Redesigning a Three-Helix Minibinder for a DUF7770 Domain

Our target was a DUF7770 domain-containing protein from Fomitopsidaceae, a family of fungi; the chain used may be only one domain of it. The name marks it as a domain of unknown function.

Target sequence: MALGVINRDSFDPVDLHALVTHVVLFGGPEDEASGPSAILHWRMLLRLEGGGSVTLNMIPQGRPSLDGVLYVRSDKAAAPPDSIDMCEYAASRPITVDTVLAFIQRNKLHRYRYDACGSGCRWWCYCVLDDMARAGMVPKGSGHKYWAHIGALADLDPMRYPDWRRGEFL

The site was a patch built mostly on target helices, with W147 near its middle. Around that tryptophan lay Y126, H144, K145, A148, H149, G151 and D155. Loops supplied K140 and G141 on one side and D163 on another. It was a mixed surface: aromatic and greasy at the center, with charges of both signs around it.

The binder was a 63-residue minibinder.

Starting design: MSVEEKKLEELTEEEKEFLRNLVERMMGGEKKRAELTEKEREYLRMYKRNILADGTKFDELFG

Modelled complex:
Amino acid sequence: MALGVINRDSFDPVDLHALVTHVVLFGGPEDEASGPSAILHWRMLLRLEGGGSVTLNMIPQGRPSLDGVLYVRSDKAAAPPDSIDMCEYAASRPITVDTVLAFIQRNKLHRYRYDACGSGCRWWCYCVLDDMARAGMVPKGSGHKYWAHIGALADLDPMRYPDWRRGEFL
Amino acid sequence: MSVEEKKLEELTEEEKEFLRNLVERMMGGEKKRAELTEKEREYLRMYKRNILADGTKFDELFG
Repeated sequence: MALGVINRDSFDPVDLHALVTHVVLFGGPEDEASGPSAILHWRMLLRLEGGGSVTLNMIPQGRPSLDGVLYVRSDKAAAPPDSIDMCEYAASRPITVDTVLAFIQRNKLHRYRYDACGSGCRWWCYCVLDDMARAGMVPKGSGHKYWAHIGALADLDPMRYPDWRRGEFL
Repeated sequence: MSVEEKKLEELTEEEKEFLRNLVERMMGGEKKRAELTEKEREYLRMYKRNILADGTKFDELFG
């Protein structure tokens, strides 16, 4: 399997033109059964003007491969369906779903490899959010707010919010 | 005044350097929660409080 795969099987290309009102980072169980782990899987959701959403979900391909696949999924719901925790960041300027997807690809943010422990989804979310903040798509400091949010909850529930692990952008 | 009650802009440059390095190591996973001293915990709690109140305050450390 190649690095930098983007899966669009569940993506509606009409959404490319939709304006994004909020970038939402949310944690919950994976779309597939993730076993008895208490660790939340974090994803990025683009909330759309007019309703609906597009979810950006980085998932490792599975043993032996630690290379991620970025799943892009359209949904009629504007809210994360199975969220346990979430953080919202308002768009700071007019951006479309296409703006965000092009930004991710141009900056090679879809080319992500998990570490051997496989728990790098928070790092992926942080890096994408922080890069978007530097590009003026969300408020300045949004990545650090996300980190602070996770850190505050880790003080209360370190099993659900374990120490950070970094994957790599290659 | 206790470190936990401070604003980020009230830190000395030495305190800012200490906190910057600590935050970077925690974000990168190089330092574990179990390895934190009480002083480090106080600094991190203060940082998190300041950032959650106003995300732009990260500039005090990371410019």

In its modelled complex, helix 1 of the binder set V23 and M27 against W147, and M27 also reached Y126 and H144. In the loop that followed, R33 formed a salt bridge with the target's D155. Helix 2 brought Y47, which hydrogen-bonded to H144, along with K48, I51 and L52. Helix 3 placed F58 and F62 by H144, and D59 in a salt bridge with K140.

Every structure and every verdict here was computed, not measured: designs were called better or worse binders from interface scores on predicted structures. Each round tested one or more replacements on the working design, meaning the best design so far.

1. Round 1 made a single replacement, I51F, in the middle of helix 2. The variant was much less likely to bind, by the model, so the starting design remained the working design. I51 had rested on the target's H144, K145 and A148. With phenylalanine there, the model no longer settled on a confident placement, leaving no new contacts to read. Phenylalanine is also hydrophobic but bulkier, so size may have been the problem.

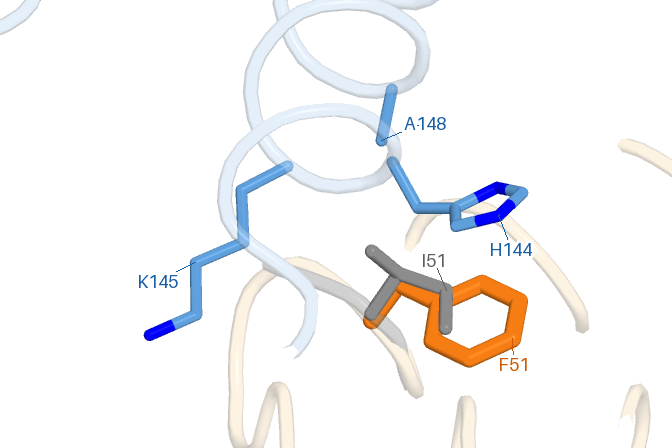
Close-up of I51F with the target's H144, K145 and A148; the old side chain is gray, the new one orange and the target's residues blue. Throughout, dashed lines are the polar contacts of just the one model drawn; only those that persist from model to model count as bonds in the text.

2. Round 2 turned to helix 3 with G55P. It was predicted to bind far worse, and the working design was unchanged. G55 had made only marginal contact with the target's K140, G141 and K145, so there was little to lose at the interface itself. Again the model gave no trustworthy placement. The contacts do not explain so large a drop.

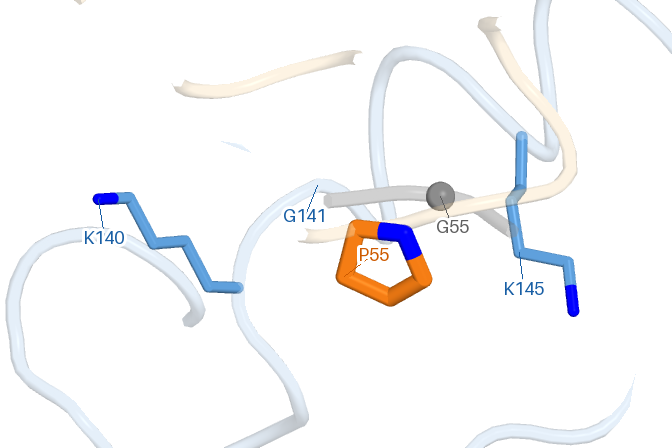
Close-up of G55P, with the variant laid onto the earlier design's pose, near the target's K140, G141 and K145.

3. Round 3 combined three replacements: K48Y in helix 2, and G55P and F58R in helix 3. Together they were far inferior by the score, and the working design stayed put. K48 had lain along W147, A148 and G151, with a hydrogen bond to the backbone of G151 and a salt bridge to D155. F58 had covered K140, G141 and H144. Arginine at 58 would have put a positive charge near the target's K140, a likely penalty, but the three changes cannot be separated here.

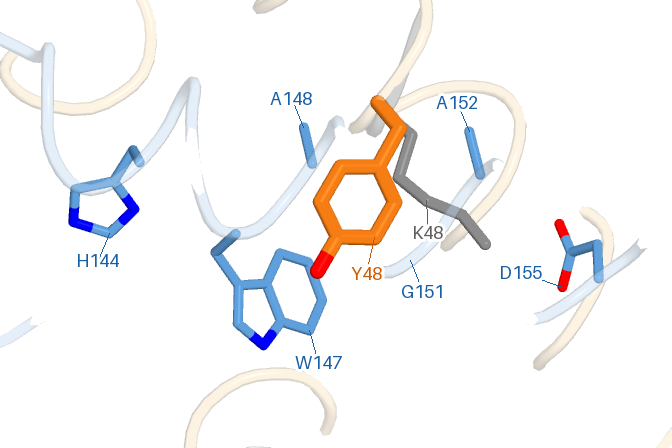
Close-up of K48Y, with the variant laid onto the earlier design's pose, near the target's H144, W147, A148, G151, A152 and D155.

4. Round 4 tried M27G in helix 1. This replacement was predicted to weaken binding severely, and it was not kept. M27 had filled a space between the target's Y126, H144 and W147. Glycine has no side chain to offer two aromatic residues and a histidine, which probably accounts for the loss of a confident placement.

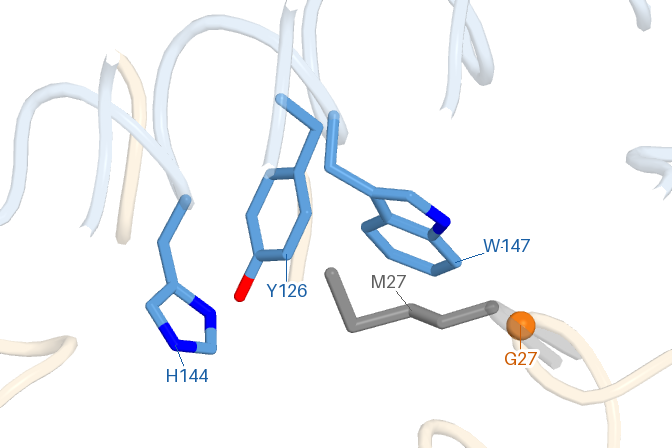
Close-up of M27G, with the variant laid onto the earlier design's pose, near the target's Y126, H144 and W147.

5. Round 5 brought three replacements at once: V23I and M27I in helix 1, and G55P in helix 3. The trio was predicted to bind better, and it became the working design. I23 kept its place on W147. I27 held Y126, H144 and W147, added W123, and its backbone hydrogen-bonded to W164. P55 had no lasting contact with the target, and the binder's K32 and R33 gave up some packing on D163 and A154. The added hydrophobic contact in helix 1 may have helped, though no single change can be credited. G55P had done badly alone, so its effect seemed to depend on its companions.

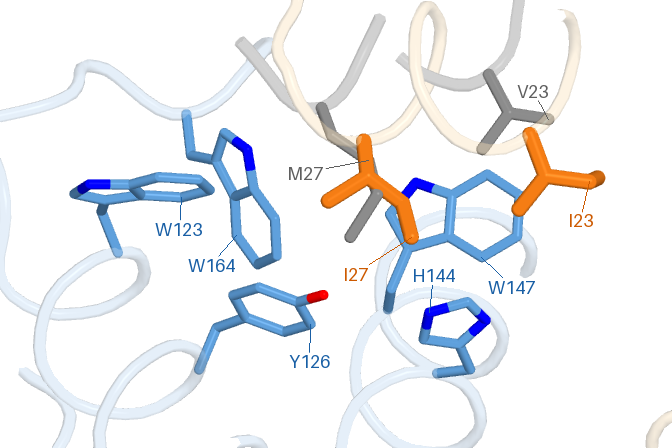
Close-up of M27I and V23I with the target's W123, Y126, H144, W147 and W164.

6. Round 6 was F58Y in helix 3, which adds one hydroxyl group to the ring. The variant was more likely to bind, by the model, and was carried forward. Y58 touched the same target residues as F58 had: K140, G141 and H144. Elsewhere, the backbone hydrogen bond from I27 moved from W164 to R166, and one from G28 to R166 disappeared. A slightly more polar ring may suit a spot that lies between a lysine and a histidine.

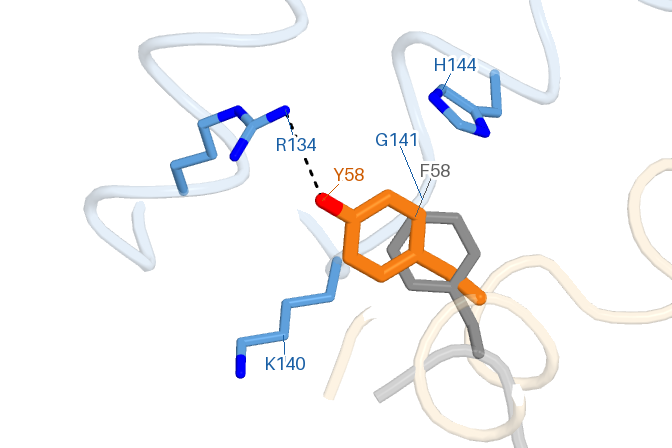
Close-up of F58Y with the target's R134, K140, G141 and H144.

7. Round 7 paired I51D in helix 2 with P55W and Y58Q in helix 3. The combination was predicted to bind far worse, and the working design held. At that point I51 was resting on H144 and K145, P55 on G141 and K145, and Y58 on K140, G141 and H144. None of the three had a dependable position afterwards. Two of the changes removed hydrophobic or aromatic surface, a plausible cause, but their shares cannot be told apart.

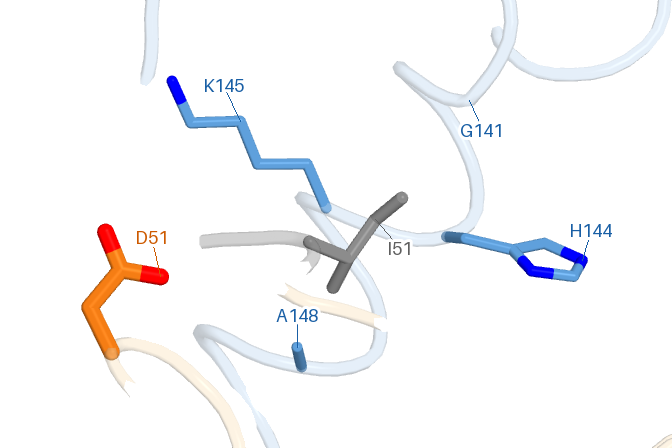
Close-up of I51D, with the variant laid onto the earlier design's pose, near the target's G141, H144, K145 and A148.

8. Round 8 set I27Y in helix 1 beside K48L and I51D in helix 2. By the score the result was far inferior, and nothing was carried over. I27 had been nestled among W123, Y126, H144 and W147, K48 had lain on W147 and A148, and I51 on H144 and K145. The model lost its confident placement. Aspartate in place of a buried-type side chain such as isoleucine is a likely contributor, but only one of three candidates.

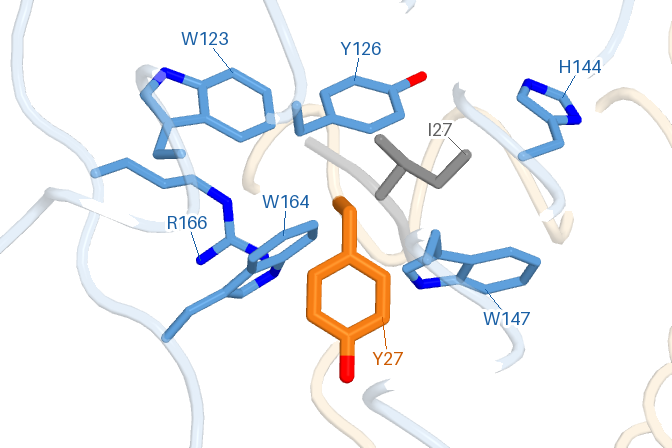
Close-up of I27Y, with the variant laid onto the earlier design's pose, near the target's W123, Y126, H144, W147, W164 and R166.

9. Round 9 isolated position 47 in helix 2 with Y47L. Binding was predicted to weaken greatly, so the working design did not change. Y47 had hydrogen-bonded to the target's H144 while lying against W147. Leucine is hydrophobic but has no hydroxyl and cannot replace that hydrogen bond, which may be why the modelled complex lost its footing.

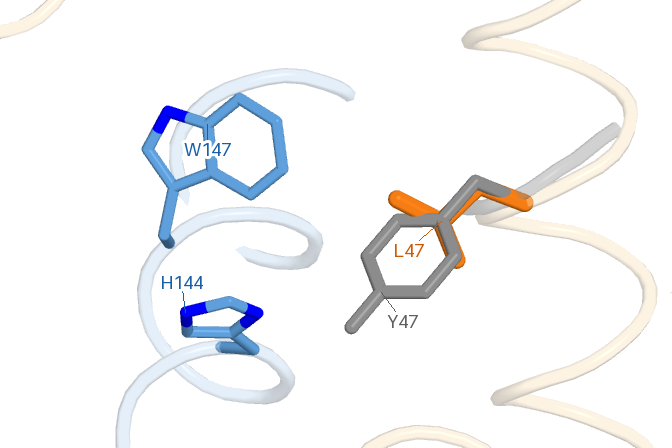
Close-up of Y47L, with the variant laid onto the earlier design's pose, near the target's H144 and W147.

10. Round 10 joined L44M and Y47W in helix 2 to P55F in helix 3. The variant was much less likely to bind, by the model, and was set aside. Some contacts actually grew: M44 settled on W147, F55 spread over P139, K140, G141, S142 and K145, and K48 recovered its salt bridge with D155. Yet W47 had no steady contact with the target, I23 came away from W147, and I27 from W123. The lost hydrogen bond to H144 may have mattered, though three changes were made together.

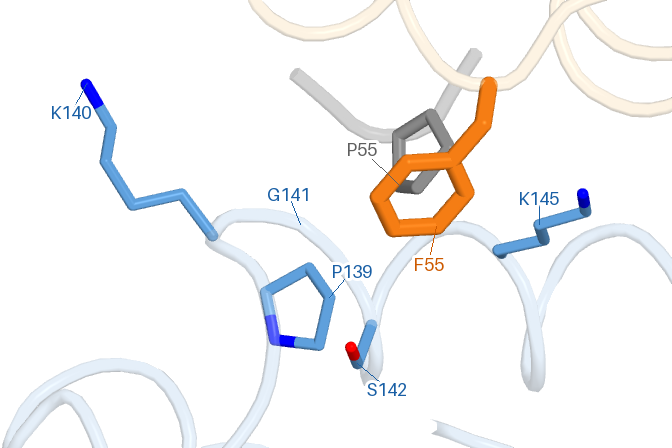
Close-up of P55F with the target's P139, K140, G141, S142 and K145.

11. Round 11 changed a charge in helix 3 with D59Q. The score was essentially level, so the working design stayed as it was. D59 had formed a salt bridge with the target's K140; Q59, which is neutral, simply rested against that lysine. The packing may have made up for the lost charge pairing.

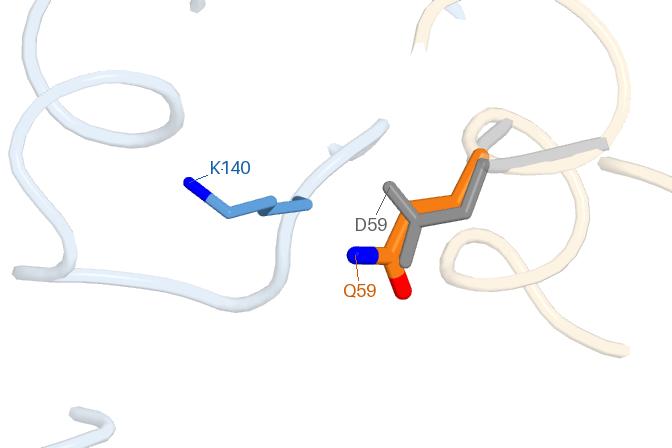
Close-up of D59Q with the target's K140.

12. Round 12 made three replacements: I23G in helix 1, R33V in the loop and L44G in helix 2. It was predicted to bind far worse, and the working design was retained. I23 had packed on W147, R33 had paired with D155, and L44 had only grazed W147. Together the changes removed two hydrophobic side chains and one positive charge, any of which could have contributed to the uncertain placement that followed.

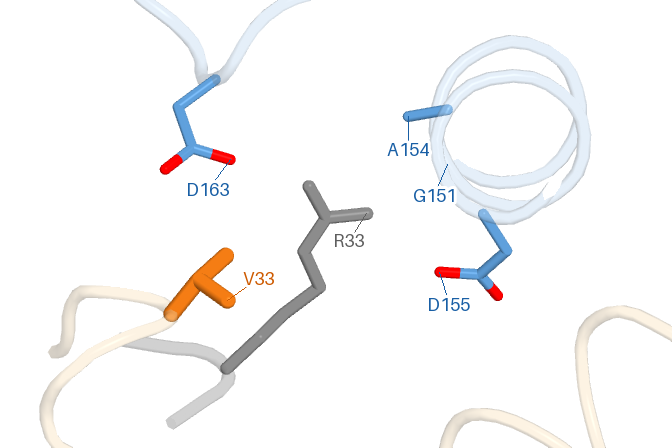
Close-up of R33V with the target's G151, A154, D155 and D163.

13. Round 13 combined G29K, in the loop after helix 1, with Y47H and I51Q in helix 2. This set was far inferior by the score and went no further. G29 had just brushed the target's R166, Y47 had held H144 and W147, and I51 had covered H144 and K145. No confident placement survived. A lysine near R166 sets like charges close together, one possible reason among several.

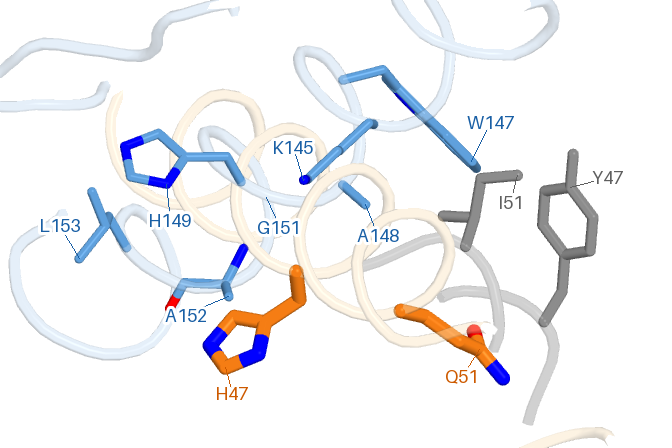
Close-up of I51Q and Y47H, with the variant laid onto the earlier design's pose, near the target's K145, W147, A148, H149, G151, A152 and L153.

14. Round 14 returned to helix 3 with P55M. There was no real change in predicted binding, and the working design kept its proline. M55 reached further than P55, adding P139 and S142 to G141 and K145. Meanwhile R33 lost its salt bridge with D155, and K32 came near R166, a like charge. Those gains and losses may have cancelled out.

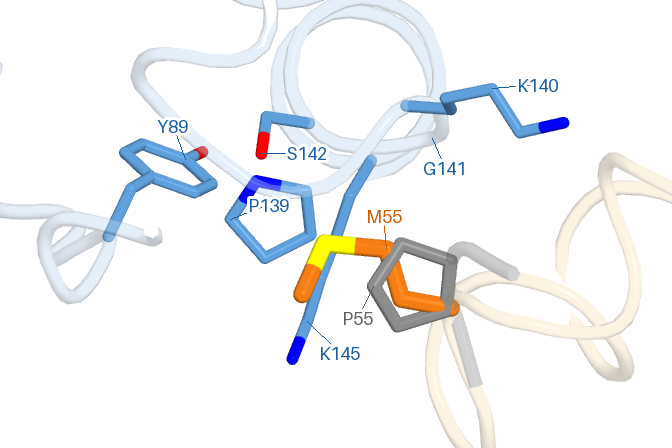
Close-up of P55M with the target's Y89, P139, K140, G141, S142 and K145.

15. Round 15 was the smallest of replacements, G29A, in the loop after helix 1. Even so, it was predicted to weaken binding sharply, and it was dropped. The whole binder shifted on the target, A29 had no steady contact, and I27 lost its backbone hydrogen bond to R166. Glycine had barely met the target, so the cause may be that this tight spot has no room for even a methyl group.

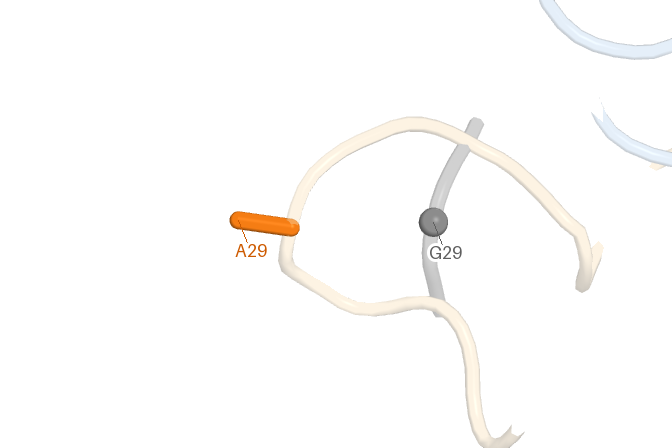
Close-up of G29A, with the old binder laid onto the new pose; no target residue is close enough to be drawn.

16. Round 16 placed a larger ring in helix 1 with M26F. The model made it much less likely to bind, and the working design stood. M26 had only skimmed W147 and R166, whereas F26 lay firmly on W147. In exchange, I23 left W147 and I51 let go of H144 and K145. The bulkier side chain may have displaced its neighbors.

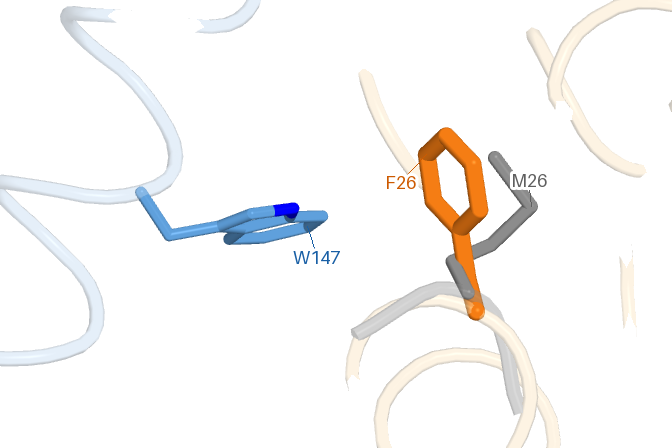
Close-up of M26F with the target's W147.

17. Round 17 reversed a charge in helix 2 with K48E. It was predicted to strengthen binding, and it became the working design. K48 had lain on W147 and A148; E48 kept only A148. Around it, M26 and L44 now packed on W147 and R33 on G151, while Y47 no longer packed on W147 but kept its hydrogen bond to H144. The added hydrophobic cover on W147 may have helped, but the contacts of E48 itself do not explain the gain.

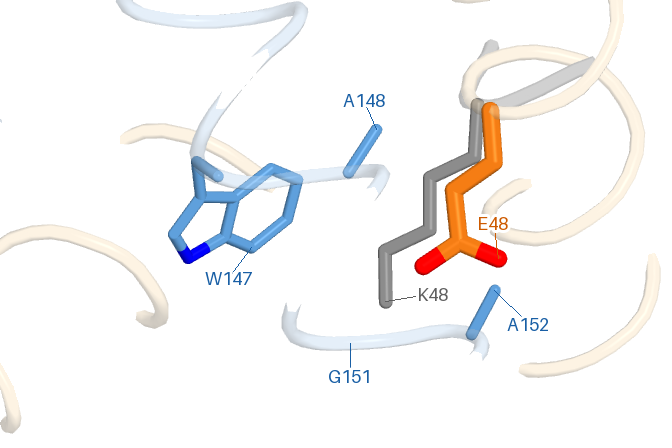
Close-up of K48E with the target's W147, A148, G151 and A152.

That last working design was the overall best, and it was predicted to bind far better than the start. It carried V23I, M27I, K48E, G55P and F58Y.

Final design: MSVEEKKLEELTEEEKEFLRNLIERMIGGEKKRAELTEKEREYLRMYERNILADPTKYDELFG

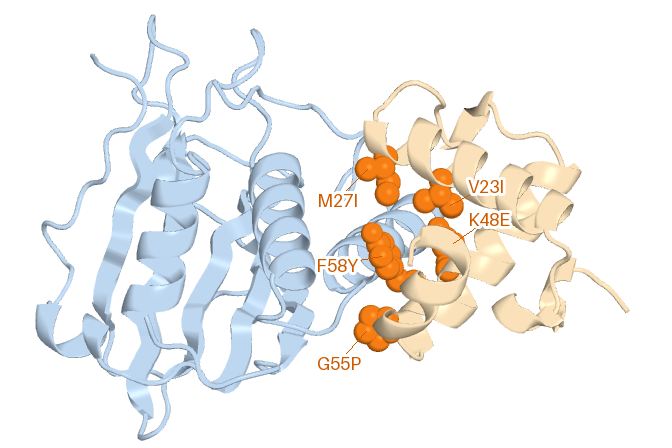
The whole final complex, with the target pale blue, the binder pale orange, and the side chains that differ from the start shown as orange spheres.

So what does this target want from a binder? Above all, the predictions favor hydrophobic cover for W147 and its neighbors. Binder position 27 should carry a medium-sized hydrophobic side chain: glycine alone did great harm, while isoleucine arrived in a successful trio. Isoleucine at 23 came with that same trio, so its own share is unknown. Position 51 favors isoleucine. Phenylalanine failed there alone, and aspartate and glutamine failed in company.

Position 47 favors tyrosine, with its hydrogen bond to H144. Leucine failed alone, and tryptophan and histidine failed within groups. At 58 an aromatic ring is favored, tyrosine over phenylalanine; arginine and glutamine appeared only in failing combinations. L52 and F62 also touch the target, but they were never tested.

Charge calls for more caution. Glutamate at 48 was favored over lysine, for reasons the contacts leave open. R33 pairs with D155, but valine there was tried only alongside other changes. The salt bridge from D59 to K140 seems dispensable, since glutamine did about as well. Position 55 depends on context: proline failed alone in the starting design, yet was part of the improved trio, and methionine later matched it.

Finally, the predictions advise against crowding the end of helix 1. Phenylalanine at 26 and alanine at 29 were each very costly, even though one of them gained contact with W147. More contact at one position is a poor bargain if its neighbors lose their hold.